The target is human ubiquinone biosynthesis protein COQ4 homolog, mitochondrial (COQ4).

Target sequence: SDGAGPLYSHHLPTSPLQKGLLAAGSAAMALYNPYRHDMVAVLGETTGHRTLKVLRDQMRRDPEGAQILQERPRISTSTLDLGKLQSLPEGSLGREYLRFLDVNRVSPDTRAPTRFVDDEELAYVIQRYREVHDMLHTLLGMPTNILGEIVVKWFEAVQTGLPMCILGAFFGPIRLGAQSLQVLVSELIPWAVQNGRRAPCVLNLYYERRWEQSLRALREELGITAPPMHVQGLA

Starting antibody Fv, numbered sequentially along each chain: VH: QVQLVQSGAEVKKPGASVKVSCKASGYTFTDYYMHWVRQAPGQGLEWMGRINPNTGGTKYAQNFQDRVTMTRDTSISTAYMELSRLRSDDTAVYYCAREGKTNTYWGYFDYWGQGTTVTVSS VL: DIVMSQSPSSLSASVGDRVTITCKSSQSVLYSRNNKNHLAWYQQKPGKSPKLLIYWASTRESGVPDRFSGSGSGTDFTLTISSLQPEDFATYYCQQHYSMYTFGQGTKLEIK

Here is the predicted structure of the unmutated complex.
């Protein structure tokens, strides 16, 4: 056929039927095993089109968000200067992000490329969301344990409306013990929802220009309050 | 102390290109965006574009989009602006300017180069 | 694109006078996230490069004398020189950086 080349470097075009099968299969697998991050990614890419358009449109209207869409920054080992981040003062965004990576033993390079989004700009939006997810842990003060991840998913569900975030927020608690579930429902969900509604869209933040910024000052700018408790002992 | 030193005056014919350099010192070159602003004789300031010296990413004003190229060499802390297909109305002083920033604010130009006069005449 | 309009285009004044220059933007430059007006003022003397005077509409840059003050919010902004000095005769520009970067056309302040 005379079709144009791929819409972006890793794009895999799929039919509506193929998207439906991928969405159903990935949702089932992510519910069965929430640690299947590859399935969560497939679900987000095959079900998120309308929501991604809403997110993209609001980014265009925000001055900082528009700059992000134009410049297309990436967060990866190849784009980060980890030595510079290490040299930043304690309490800066960059230093605390590096601490988060070290403590939780994660890397910005573990993300698979976006494949199933049939619009180049929307593919960047979901890729950007994935890349800044660890920043949301840093902003909210949440660990990567099961309870912390669920709390971040509630915040993300409110902020983004992405179907994969809504699924994770409602069904993630299935694996929690009674004490953690009680704390989640009575304390952490209300906190996450309140902050998600109050804060401006966190995709509009150009984190790469803000590494030197005090994390405390950034939380104040966003209206993000301290969590009601430390989550470490309960998960 | 922050200092921006630009290359010397240029005289060009219509249709030619000019490349102006701006050497930065006194700060970490890759931490701050660099902008180019021109000023025709007797006229006001006109923003041309900016470059992120860390990544090389650029944004140009719409009326210069087809003709301007901004680059940098991080090993010598120098930004460049090249304007092609010169016309007589491109006669102006061209400034580089560093974008200042605080924890929550950027977009103002806190340090400027001395300016480079480019004259386009037949 | 946000258009910046300054008035007056030129102004004659004597040393010691109080001078007011206005700048109006075609849309608000108040950024709700940080509650700051993304507006700056520059001074340019003949043959010299511009010099930053005011950022955030009202915050003086380091080394700028107290006689310079900025005020206003949203779309209407004012630069005031409370007691004009001989070194203040120059051209003044406002600049927005809320969306892209645009300058007002300038106000030339001349000796009377």
């Amino acid at each position: 056929s005379d079709g144009a080349g791929p819409l972006y470097s890793h794009h895999l075009p799929t039919s509506p039927l193929q998207k439906g099968l991928l969405a159903a299969g990935s949702a089932a697998m992510a519910l069965y095993n929430p640690y299947r991050h590859d399935m969560v990614a497939v679900l987000g890419e095959t079900t998120g089109h309308r929501t991604l358009k809403v997110l993209r449109d609001q980014m265009r209207r925000d001055p900082e968000g528009a700059q992000i869409l134009q410049e297309r920054p990436r967060i990866s080992t190849s784009t980060l200067d980890l030595g510079k981040l290490q040299s930043l003062p304690e309490g800066s965004l960059g230093r605390e992000y590096l601490r988060f990576l070290d403590v939780n033993r994660v890397s910005p390079d573990t993300r698979a490329p976006t494949r199933f989004v049939d619009d180049e700009e929307l593919a960047y939006v979901i890729q950007r969301y994935r890349e800044v997810h660890d920043m949301l842990h840093t902003l909210l003060g949440m660990p990567t344990n099961i309870l912390g991840e669920i709390v971040v998913k509630w915040f993300e569900a409110v902020q983004t409306g992405l179907p994969m975030c809504i699924l994770g927020a409602f069904f993630g608690p299935i694996r929690l013990g009674a004490q953690s579930l009680q704390v989640l429902v009575s304390e952490l969900i209300p906190w996450a929802v309140q902050n998600g509604r109050r804060a401006p869209c966190v995709l509009n933040l150009y984190y790469e220009r803000r590494w030197e910024q005090s994390l405390r000052a950034l939380r104040e700018e966003l209206g993000i309050t301290a969590p009601p408790m430390h989550v470490q002992g309960l998960a | 102390q922050v200092q921006l030193v630009q290359s010397g005056a240029e005289v060009k014919k219509p249709g030619a290109s000019v490349k102006v350099s701006c050497k930065a010192s006194g700060y970490t070159f890759t931490d701050y965006y660099m902008h180019w602003v021109r000023q025709a004789p007797g006229q006001g300031l006109e923003w041309m574009g900016r470059i992120n010296p860390n990544t090389g990413g650029t944004k140009y004003a719409q009326n210069f989009q087809d003709r301007v190229t901004m680059t940098r060499d991080t090993s010598i802390s120098t930004a460049y602006m090249e304007l092609s297909r010169l016309r007589s109305d491109d006669t102006a002083v061209y400034y580089c300017a560093r974008e200042g920033k605080t924890n929550t604010y950027w977009g103002y130009f806190d340090y400027w180069g001395q300016g480079t006069t480019v004259t386009v005449s037949s | 694109d946000i258009v910046m309009s300054q008035s007056p285009s030129s102004l004659s004044a004597s040393v010691g006078d109080r001078v007011t220059i206005t700048c109006k933007s075609s849309q608000s430059v108040l950024y709700s996230r940080n509650n700051k007006n993304h507006l700056a003022w520059y001074q340019q003397k003949p043959g010299k490069s511009p010099k930053l005077l005011i950022y955030w509409a009202s915050t003086r840059e380091s080394g700028v004398p107290d006689r310079f003050s900025g005020s206003g919010s949203g779309t209407d902004f004012t630069l005031t020189i409370s007691s004009l000095q001989p070194e203040d005769f120059a051209t003044y520009y406002c600049q927005q950086h809320y969306s892209m970067y645009t300058f007002g056309q300038g106000t030339k302040l001349e000796i009377k």

Every structure and outcome described here is computed, and none has been measured.

## Design 1: heavy-chain Y33D

Heavy-chain Y33D ranks far worse than the starting design, which is the first incumbent. This CDR-H1 tyrosine hydrogen-bonds to target E71 and lies against both E71 and R209. With aspartate, the model cannot place the antibody reliably, so there are no new contacts to inspect. Losing the ring and bringing a negative charge near E71 are both plausible costs.

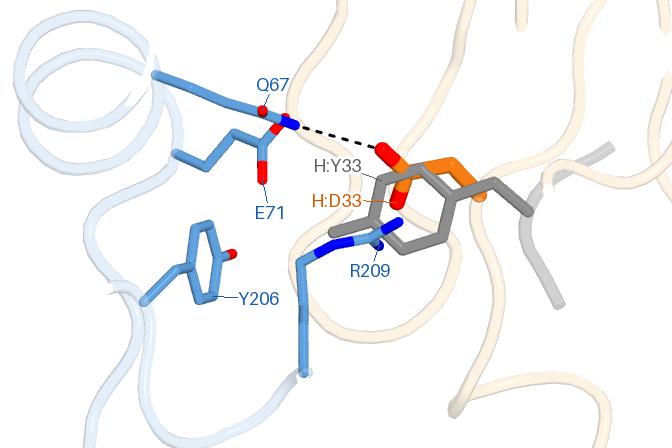
Heavy-chain Y33D, with the old side chain gray, the new one orange, and target Q67, E71, Y206 and R209 blue. These views use one predicted model apiece and draw its polar contacts as dashes; a bond that most other predictions lack is treated as absent in the text.

## Design 2: heavy-chain R50N

The heavy-chain replacement R50N is computed to be strongly unfavorable. From CDR-H2, the arginine rests against target Q67 and forms a salt bridge with E71. No dependable complex emerges with asparagine, which is neutral and probably too short to reach the glutamate.

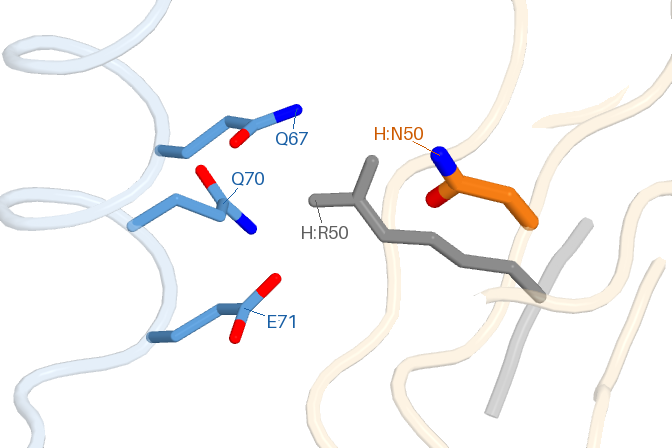
Heavy-chain R50N with target Q67, Q70 and E71.

## Design 3: light-chain M100Y

With light-chain M100Y, the antibody is much less likely to bind, by the model. The CDR-L3 methionine has no consistent contact with the target, and the tyrosine variant's binding geometry is uncertain, so the contacts do not explain the drop. The starting design remains the incumbent.

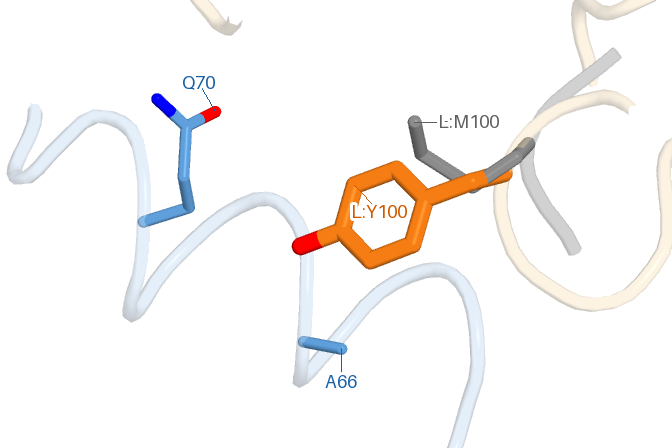
Light-chain M100Y beside target A66 and Q70.

## Design 4: light-chain M100W

Light-chain M100W ranks better and becomes the incumbent. Where methionine had no lasting partner, tryptophan lies against the helical target residues A66, Q67 and Q70. Its broad indole probably covers this surface in a way that neither methionine nor tyrosine can, since an aromatic ring alone is not enough.

The electrostatic changes elsewhere are mixed. Heavy-chain D31 is no longer near the like charge of target E212, but heavy-chain R50 now sits close to target R209, and light-chain R33 loses its salt bridge to target D62.

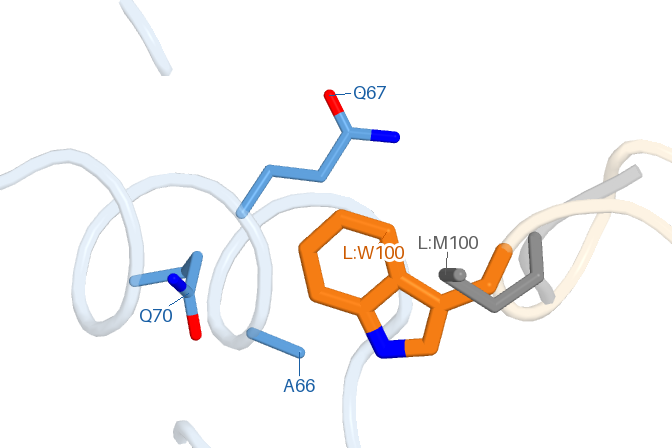
Light-chain M100W with target A66, Q67 and Q70.

## Design 5: heavy-chain R50W

By the score, heavy-chain R50W is far inferior to the incumbent. The arginine pairs with target E71 while sitting near the positive charge of R209. Tryptophan would remove that repulsion along with the salt bridge, but it gives no trustworthy docked structure. Its bulky, rigid ring may fit poorly here.

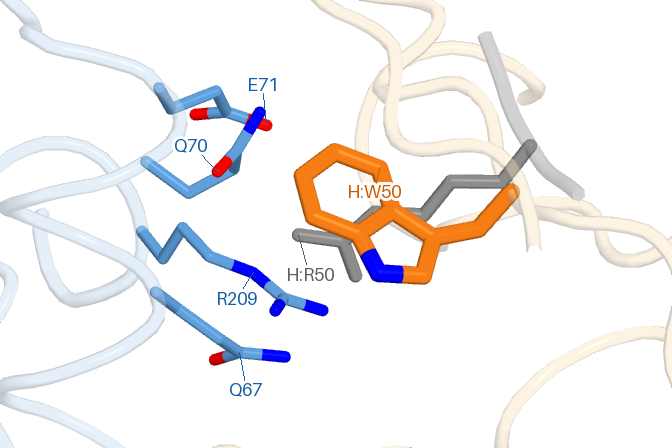
Heavy-chain R50W among target Q67, Q70, E71 and R209.

## Design 6: heavy-chain E99Q

Heavy-chain E99Q ranks much lower than the incumbent. This CDR-H3 glutamate forms a salt bridge with target R209, and with glutamine the model does not settle on a binding mode. Because glutamine keeps nearly the same size and shape, the negative charge is probably what matters.

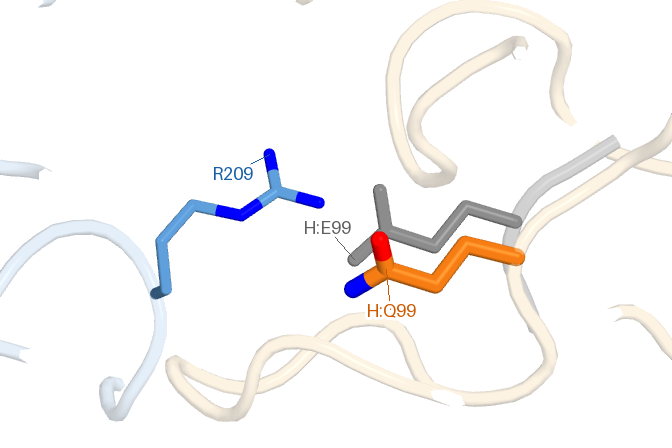
Heavy-chain E99Q and target R209.

## Design 7: heavy-chain R50Y

The heavy-chain replacement R50Y ranks far higher and joins light-chain W100 in the incumbent. Tyrosine trades the salt bridge with target E71 for a hydrogen bond and close packing against the same residue, and it puts no positive charge near target R209. Heavy-chain N52 also gains a hydrogen bond to E71, and the salt bridge between heavy-chain K101 and target E212, seen in the starting design, reappears.

The likely lesson is that this position needs to reach E71 without repelling R209. Tyrosine seems to have the length that asparagine lacks, with less bulk than tryptophan.

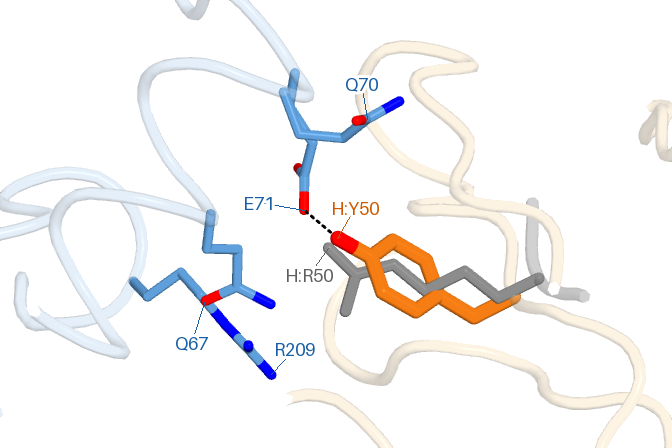
Heavy-chain R50Y with target Q67, Q70, E71 and R209.

## Design 8: light-chain H38Q

Light-chain H38Q leaves the ranking essentially unchanged and is not kept. Neither histidine nor glutamine makes a persistent target contact from this CDR-L1 position. Elsewhere, heavy-chain Y33 meets target Q67, while heavy-chain T104 touches target E221 and gains a backbone hydrogen bond with R210, but these additions bring no net advantage.

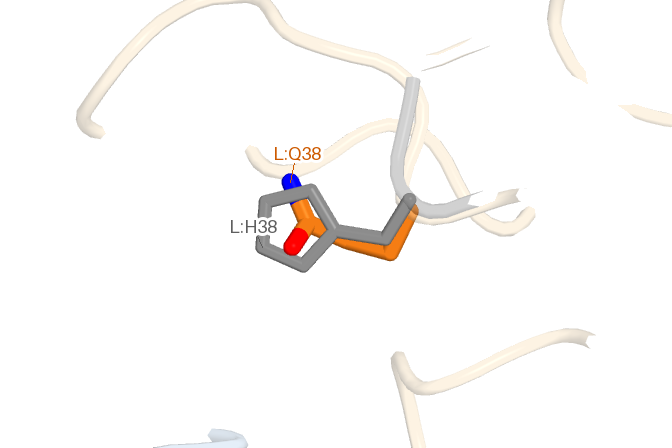
Light-chain H38Q, with no target residue near enough to be drawn.

## Design 9: heavy-chain Y105V

Heavy-chain Y105V is computed to be about neutral, so the incumbent keeps its tyrosine. That CDR-H3 side chain only grazes target E64 and R210, and valine makes no regular contact. Neighboring heavy-chain T104 comes to rest against target R210 and hydrogen-bonds to Q213. Either the ring contributes little in this background, or the threonine makes up for its loss.

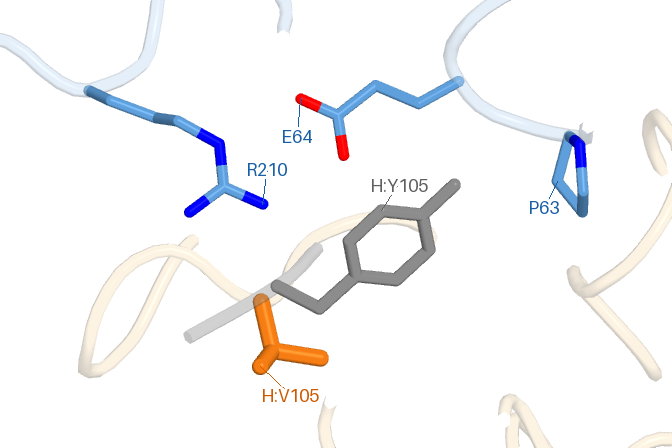
Heavy-chain Y105V near target P63, E64 and R210.

## Design 10: light-chain H38W

Light-chain H38W ranks slightly worse than the incumbent. Unlike histidine, tryptophan reaches target P63, and heavy-chain N103 picks up contact with target Q213. However, heavy-chain K101 loses its salt bridge to target E212, heavy-chain W106 leaves target R210, and light-chain R33 loses its hydrogen bond to the backbone of target N204. The large ring may reach the proline at the price of disturbing the wider interface.

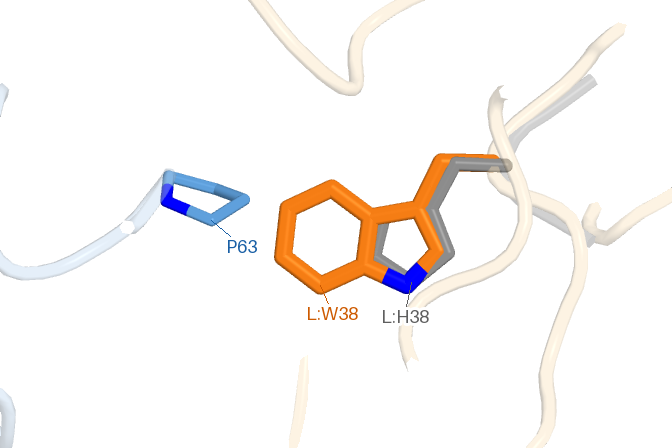
Light-chain H38W beside target P63.

## Design 11: light-chain H38Y

Light-chain H38Y is slightly superior by the score and is carried forward. Tyrosine also supplies the contact with target P63 that histidine lacks, without the losses seen for tryptophan. Aromatic faces pack well against proline, and the smaller ring may be easier to accommodate.

Heavy-chain T104 also settles against target R210 and E212 and hydrogen-bonds to Q213. Similar threonine contacts accompany the neutral result of design 9, so they may not account for this small gain.

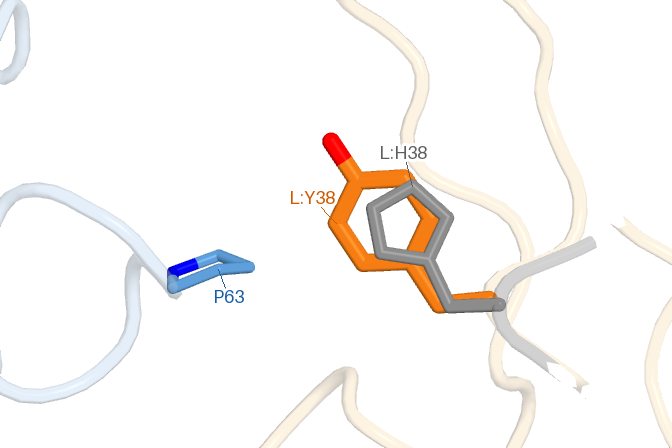
Light-chain H38Y beside target P63.

## Design 12: heavy-chain Y50N

By the model, heavy-chain Y50N is far less likely to bind than the incumbent. Tyrosine's hydrogen bond and packing with target E71 vanish, and asparagine finds no stable partner on the target. Heavy-chain N52 and T58 lose their hydrogen bonds to target E71 and Q70, respectively, and new contacts between heavy-chain N103 and target Q213 do not compensate. As in design 2, asparagine appears too short, and here its neighbors in CDR-H2 suffer too.

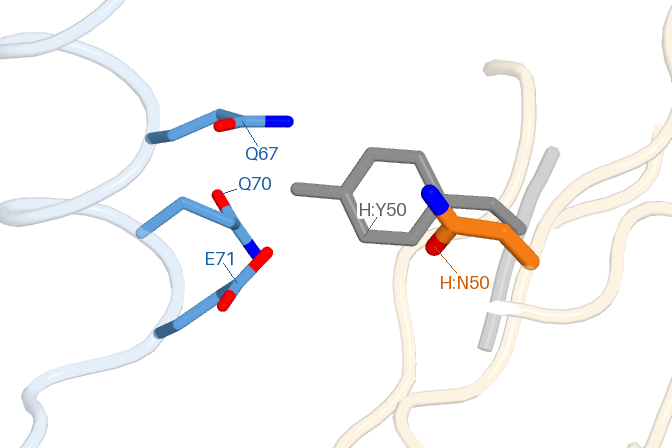
Heavy-chain Y50N with target Q67, Q70 and E71.

## Design 13: heavy-chain Y33E

The heavy-chain replacement Y33E is computed to be highly unfavorable. In the incumbent, tyrosine hydrogen-bonds to target E71 and Y206 and lies against E71 and R209. Glutamate forms a salt bridge with R209, but gives up those hydrogen bonds and presses its negative charge against E71.

Heavy-chain N52 and T55 gain contacts, while heavy-chain K101 and T104 lose some. Together with Y33D, this suggests that an acid is poorly tolerated beside target E71, even with an arginine in reach.

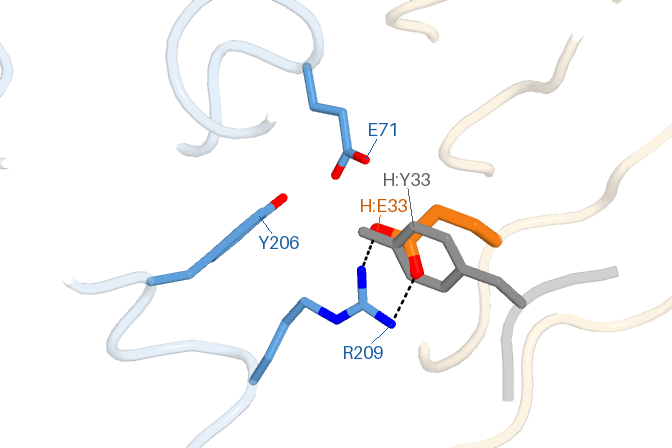
Heavy-chain Y33E among target E71, Y206 and R209.

## Design 14: heavy-chain K59R

Heavy-chain K59R ranks far lower, and the incumbent stands. Both side chains lie against target Q70 from CDR-H2, so the local contact does not explain the difference. The losses are elsewhere: the hydrogen bonds from heavy-chain N52 and T58 to target E71 and Q70, and the salt bridge from heavy-chain K101 to target E212. The wider guanidinium group may shift how the antibody sits.

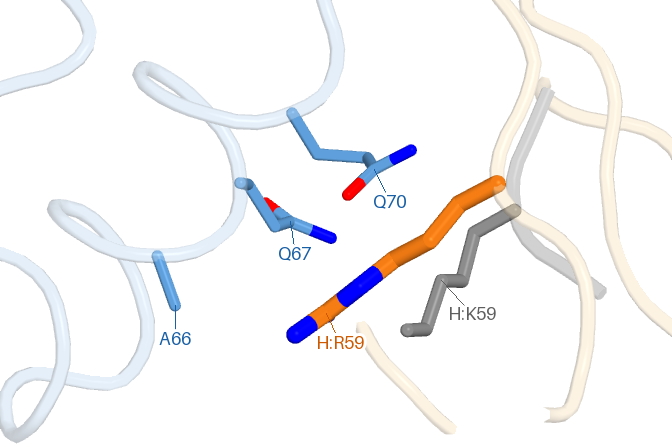
Heavy-chain K59R with target A66, Q67 and Q70.

## The best design and what the predictions favor

Design 11 is the best overall, combining heavy-chain R50Y with light-chain M100W and H38Y. It ranks far better than the starting design, and its interface is predicted with confidence.

Final sequence: VH: QVQLVQSGAEVKKPGASVKVSCKASGYTFTDYYMHWVRQAPGQGLEWMGYINPNTGGTKYAQNFQDRVTMTRDTSISTAYMELSRLRSDDTAVYYCAREGKTNTYWGYFDYWGQGTTVTVSS VL: DIVMSQSPSSLSASVGDRVTITCKSSQSVLYSRNNKNYLAWYQQKPGKSPKLLIYWASTRESGVPDRFSGSGSGTDFTLTISSLQPEDFATYYCQQHYSWYTFGQGTKLEIK

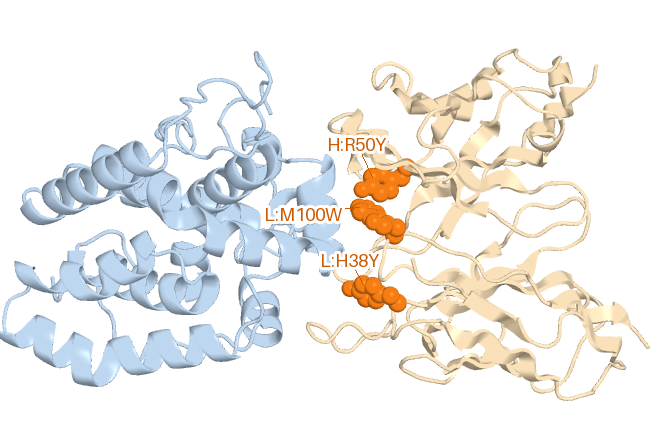
The whole final complex, with the target pale blue, the binder pale orange, and side chains that differ from the start as orange spheres.

The predictions favor an interface built around target E71 and R209. Tyrosines at heavy-chain positions 33 and 50 provide neutral rings that both touch and hydrogen-bond to E71, while heavy-chain E99 supplies the countercharge for R209. Beside target Q70, heavy-chain position 59 favors lysine over arginine. On the light chain, the model prefers tryptophan at 100 to cover target A66, Q67 and Q70 and, more mildly, tyrosine at 38 against target P63.

Heavy-chain W106 and light-chain R33 also make broad modelled contacts, although no replacement tests them, and heavy-chain position 105 tolerates valine where it is tried. The predictions argue against acids at heavy-chain 33, asparagine or tryptophan at heavy-chain 50, loss of the charge at heavy-chain 99, and tyrosine at light-chain 100. Ring size has to suit each site, and even a conservative replacement can be costly for predicted binding.